Fitting a minibinder to a Kazal-type domain

A small helical binder faces a chemical problem on the Kazal-type serine protease inhibitor domain-containing protein from Nannocystis sp. The site mixes leucines and prolines with glutamates and exposed backbone, so the binder must cover nonpolar surface without stranding polar groups away from water. All structures and binding outcomes here come from a prediction model, and none is measured in an assay.

The target sequence: MLSFAVAGCDAPPDPGPAAAQDREGEPVPGGPCLSSKECVVEEYCLTPEGECGREGLCTPVPAECDRTRAPVCSCDGGNFNNSCNAAQAKQSVDFAGNCPPPSCTSNAQCGATEYCATATGACGSTGACQARPVSCSGLWKPVCGCNGKTYANACKAAQVGVPVKFTGTC

The starting binder, 66 residues long: QPMSAAEKEEFLKLWSELRKSGLIDESVSEFHAYYKQVRAENAGKGLSTAELVRLARERAKRARAQ

The binder meets the target with its first two helices. The first lies across the target's Leu46, Pro48 and Leu57, and the binder's Ser16 and Lys20 make a hydrogen bond and a salt bridge, respectively, to the target's Glu51. Each candidate is built on the best design so far and compared with it. Substitutions always refer to the binder.

Q: Val28, in the second helix, rests against the target's Glu55 and Leu57, and its backbone hydrogen-bonds to Glu55. What does p.Val28Met do?

A: Predicted affinity is about the same, and valine stays. Methionine keeps those contacts and also reaches the target's Pro32 and Gly56. Its flexibility may offset the added coverage.

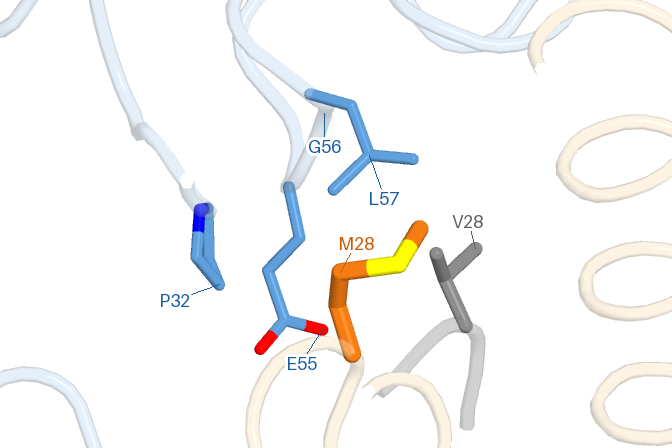
The p.Val28Met site near Pro32, Glu55, Gly56 and Leu57, with the old side chain gray, the new one orange and target residues blue. These views use one predicted model apiece and draw its polar contacts as dashes; some don't hold up in repeat predictions, and the text doesn't count them.

Q: Leu12, in the first helix, sits among the target's Leu46, Pro48, Gly56 and Leu57. How does p.Leu12Met fare?

A: It ranks worse and is dropped. Methionine touches the same residues, while elsewhere the binder's Val28 gains contact with Gly56 and its Lys8 loses Leu57. Branched leucine probably fits this patch more snugly.

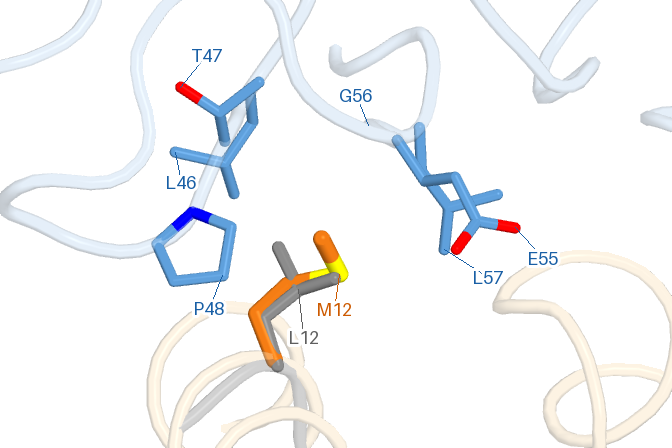
The p.Leu12Met site by target Leu46, Pro48, Gly56 and Leu57, with the old binder laid onto the new pose.

Q: Glu9, in the first helix, only grazes the target's Leu46, while Val28 lies on Glu55 and Leu57. What comes of pairing p.Glu9Tyr with p.Val28Gly?

A: The candidate is predicted to bind far worse, and no reliable pose emerges. Glycine removes a nonpolar side chain and tends to loosen helices, but the tyrosine could also be responsible.

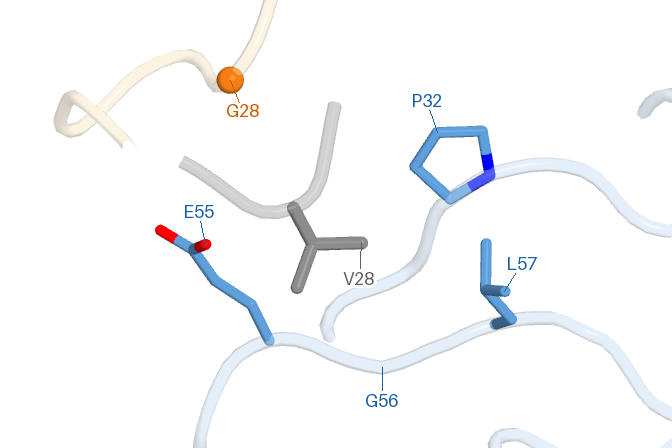
The p.Val28Gly site near target Pro32, Glu55 and Leu57, with the variant laid onto the earlier pose.

Q: Phe11, in the first helix, leans on the target's Leu57. What happens with p.Phe11Trp?

A: The modelled interface deteriorates sharply, leaving the binder's placement uncertain. The larger indole ring may not fit where the phenyl ring does.

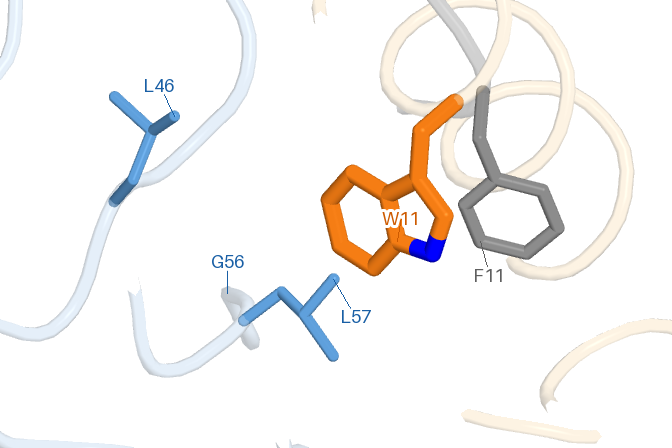
The p.Phe11Trp site with target Leu46, Gly56 and Leu57.

Q: What about p.Leu12Phe, at the leucine that bridges the target's Leu46, Pro48, Gly56 and Leu57?

A: This is expected to be a much weaker binder, with no dependable pose. Taken with the methionine result, it suggests that shape matters here as well as hydrophobicity.

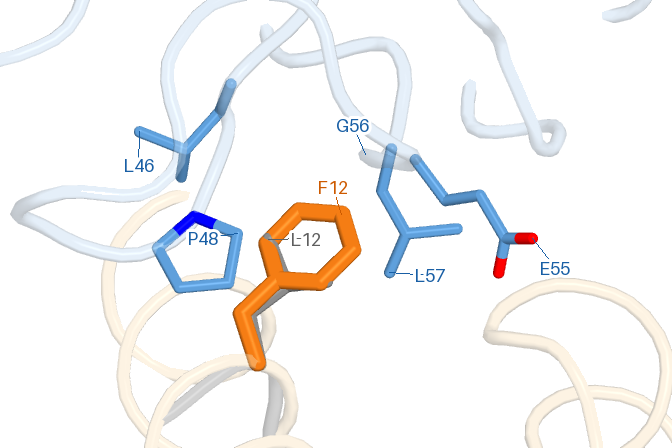
The p.Leu12Phe site by target Leu46, Pro48 and Leu57, with the variant laid onto the earlier pose.

Q: How does p.Val28Ala alone affect the position facing the target's Glu55 and Leu57?

A: Predicted affinity is lower, and the complex cannot be placed with confidence. Alanine suits helices, so the likelier problem is that a methyl group covers too little of Leu57. The starting binder remains the best design so far.

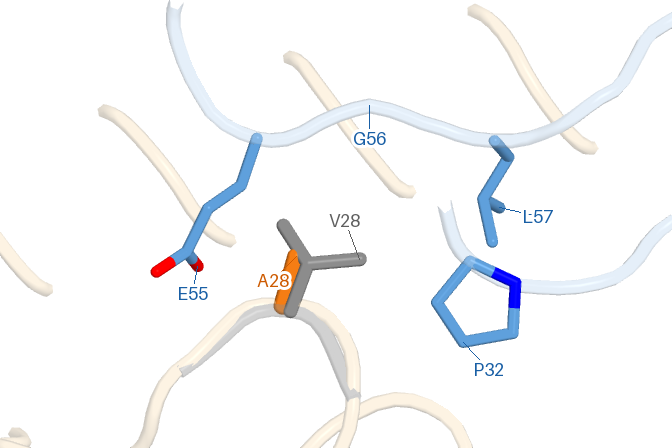
The p.Val28Ala site near target Pro32, Glu55 and Leu57, with the variant laid onto the earlier pose.

Q: Lys8, in the first helix, lies along the target's Leu57 and Thr59 and hydrogen-bonds to the backbone of Cys58. What does p.Lys8Ile bring?

A: The modelled interface improves, and this becomes the best design so far. Isoleucine gives up the hydrogen bond but keeps Leu57 and Thr59. A compact nonpolar group probably covers this strand at less cost than a flexible, charged one.

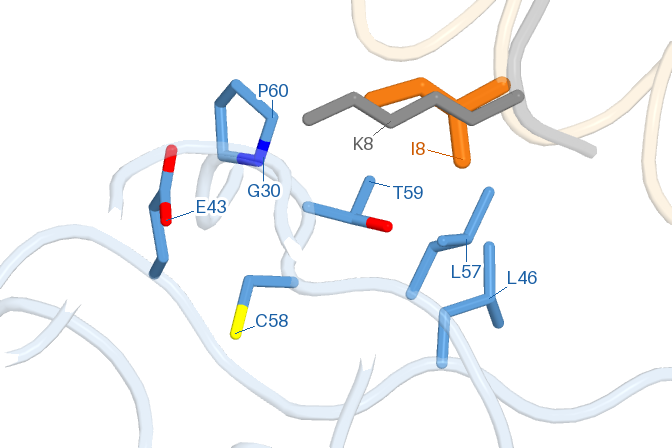
The p.Lys8Ile site with target Leu57, Cys58 and Thr59.

Q: Ile24, in a binder loop, has no lasting target contact, and Val28 now touches the target's Glu55 and Leu57 without its backbone hydrogen bond. How do p.Ile24Leu and p.Val28Leu fare together?

A: The pair ranks better, and both are carried forward. The pose shifts, and Leu28 adds contact with Gly56 and restores the bond to Glu55, while Leu24 stays off the target. Leucine's longer reach at position 28 is a plausible cause, though neither substitution is tested alone.

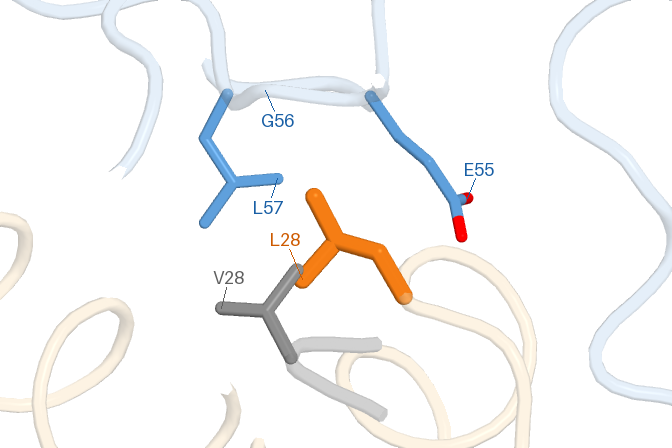
The p.Val28Leu site with target Glu55, Gly56 and Leu57.

Q: Gln66, at the binder's C-terminal tip, makes no steady contact with the target. Does p.Gln66Ala matter?

A: The ranking is essentially unchanged, so glutamine stays. Alanine also lacks a steady partner, which fits a position outside the interface.

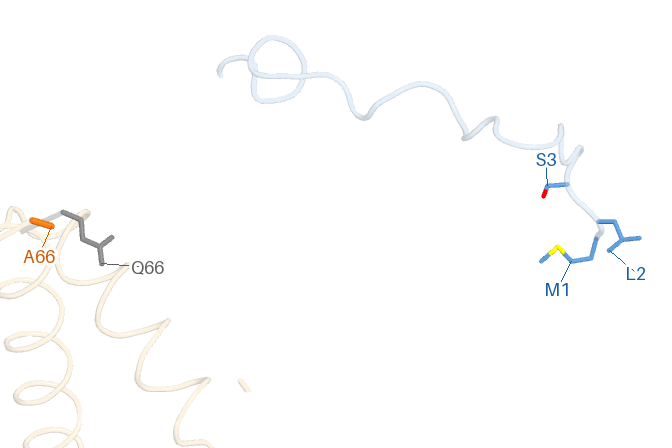
The p.Gln66Ala site with target Met1, Leu2 and Ser3.

Q: Leu12 now contacts the target's Leu46, Pro48 and Leu57. What is the effect of p.Leu12Asn?

A: Predicted affinity is far lower. Asparagine retains only Pro48. The binder's Ser16 loses Pro48 and Glu51, and its Lys20 loses the salt bridge, although its Ser29 gains hydrogen bonds to Glu55. A polar amide seems a poor cover for the target's leucines, and the disturbance spreads along the helix.

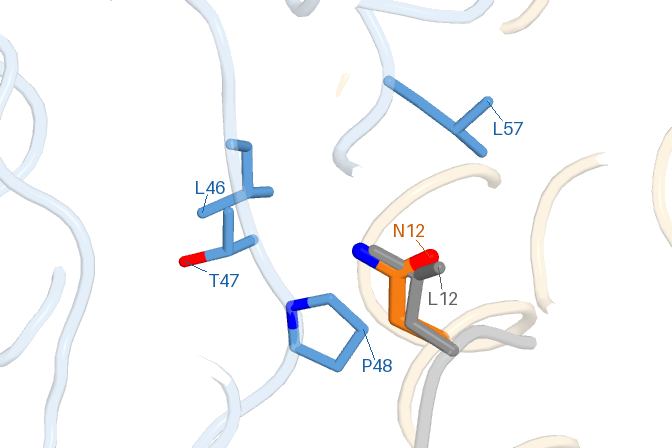
The p.Leu12Asn site with target Leu46, Pro48 and Leu57.

Q: Leu28 touches the target's Gly56, Leu57 and acidic Glu55, to which its backbone hydrogen-bonds. What follows from p.Leu28Arg?

A: The candidate ranks far worse and yields no trustworthy pose. Although a salt bridge with Glu55 is conceivable, nonpolar packing against Leu57 probably counts for more.

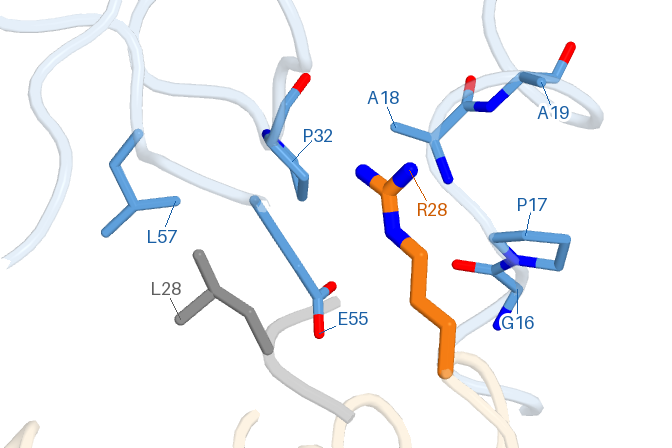
The p.Leu28Arg site near target Pro32, Glu55 and Leu57, with the variant laid onto the earlier pose.

Q: Ala5, near the start of the first helix, just brushes the target's Thr59 and Pro60. What does p.Ala5Tyr do?

A: The result is expected to be a stronger binder and becomes the best design so far. Tyrosine packs against the target's Leu46, Thr59, Pro62, Cys84 and Ala87 and hydrogen-bonds to the backbone of Ser83. As the pose shifts, the binder's Glu9 also bonds to Ser83, while its Leu28 loses the backbone bond to Glu55. The gain likely comes from filling a surface that alanine leaves open.

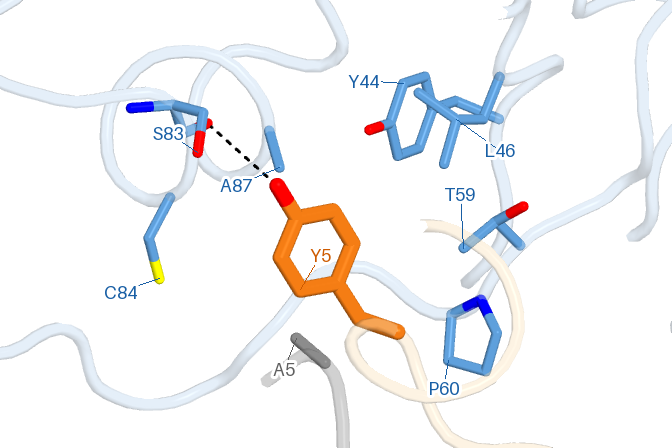
The p.Ala5Tyr site with target Leu46, Thr59, Pro60, Ser83, Cys84 and Ala87.

Q: With Glu9 hydrogen-bonded to the target's Ser83, how does p.Glu9Leu compare?

A: It is predicted to bind about as well, and glutamate stays. Leucine trades the hydrogen bond for packing on the target's Leu46, apparently an even exchange.

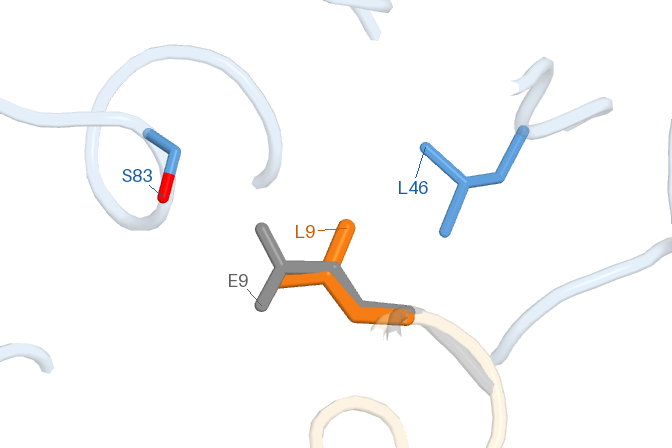
The p.Glu9Leu site with target Leu46 and Ser83.

Q: Leu28 lies on the target's Glu55, Gly56 and Leu57, while Lys36, in the same helix, has no stable target partner. What do p.Leu28Phe and p.Lys36Leu do together?

A: The modelled interface deteriorates, and neither is kept. Phe28 adds the target's Pro32, and Leu36 stays clear. The binder's Arg19 gains a salt bridge to Glu51 but nears the target's like-charged Arg54. Meanwhile Tyr5 and Glu9 lose their bonds to Ser83, and Tyr5 loses Cys84. The bulky ring may nudge the binder, but the two substitutions cannot be separated.

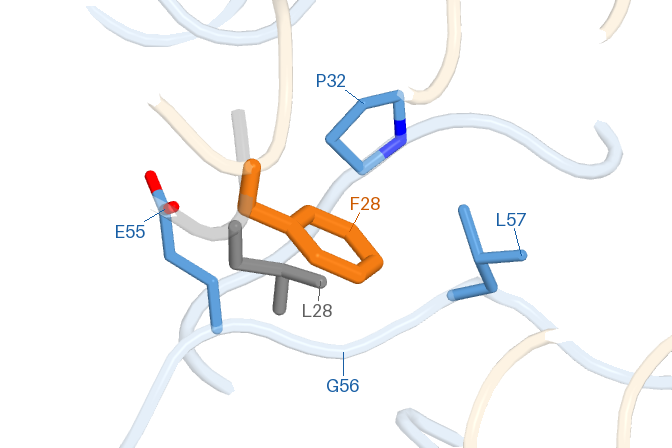
The p.Leu28Phe site with target Pro32, Glu55, Gly56 and Leu57.

Q: What happens when p.Leu28Lys replaces the leucine lying against the target's Glu55, Gly56 and Leu57?

A: Predicted affinity is much lower, and the pose is unresolved. As with arginine, a positive charge appears unable to replace nonpolar packing.

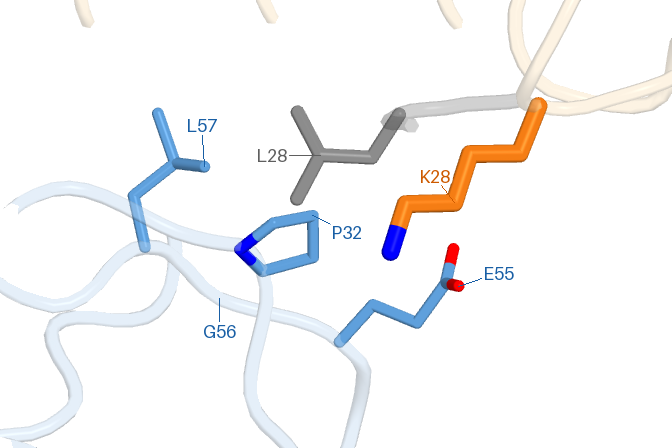
The p.Leu28Lys site near target Pro32, Glu55 and Leu57, with the variant laid onto the earlier pose.

Q: Ile8 spans the target's Leu57 and Thr59. How does its isomer fare in p.Ile8Leu?

A: It ranks far worse. Leucine keeps Thr59 but loses Leu57, which both isoleucine and the original lysine reach. The position of the branch may decide the fit, although that lost contact may not explain so large a drop.

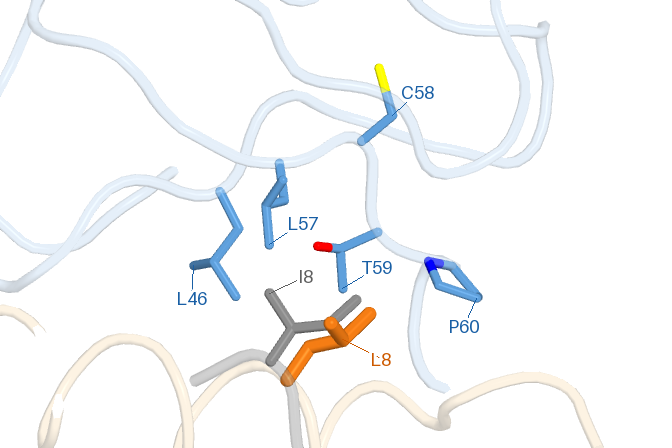
The p.Ile8Leu site with target Leu46, Leu57, Cys58 and Thr59.

The best design overall carries p.Ala5Tyr, p.Lys8Ile, p.Ile24Leu and p.Val28Leu. It ranks far better than the starting binder, and its interface is predicted with confidence.

The final sequence: QPMSYAEIEEFLKLWSELRKSGLLDESLSEFHAYYKQVRAENAGKGLSTAELVRLARERAKRARAQ

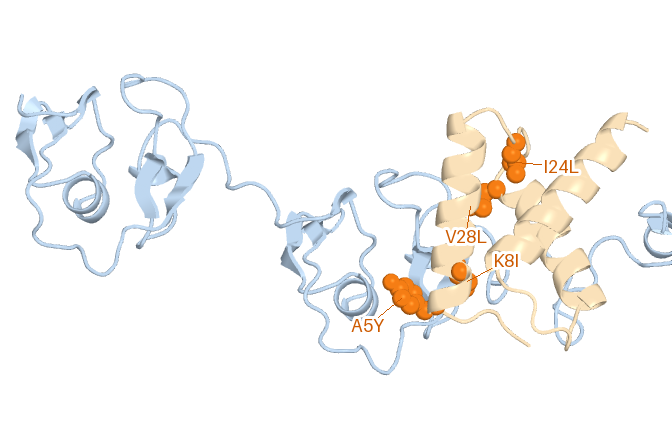
The final complex, with the target pale blue, the binder pale orange and side chains that differ from the start as orange spheres.

For this target, the predictions favor closely fitted nonpolar side chains around its Leu57. On the binder, that means isoleucine at position 8, phenylalanine at 11, leucine at 12 and a medium-sized nonpolar residue such as leucine at 28. They also favor tyrosine at position 5, extending the interface to the target's Ser83, Cys84 and Ala87, while position 9 accepts glutamate or leucine. The binder's Trp15 on Pro48, His32 on Leu57, and Ser16 and Lys20 on Glu51 remain in the final interface, though no candidate tests them.

The predictions disfavor extra bulk at binder positions 11 and 12, a polar residue at 12, and a very small or positively charged one at 28. Even conservative swaps deserve caution: methionine at 12 and leucine at 8 keep the nonpolar chemistry, yet both are predicted to bind worse.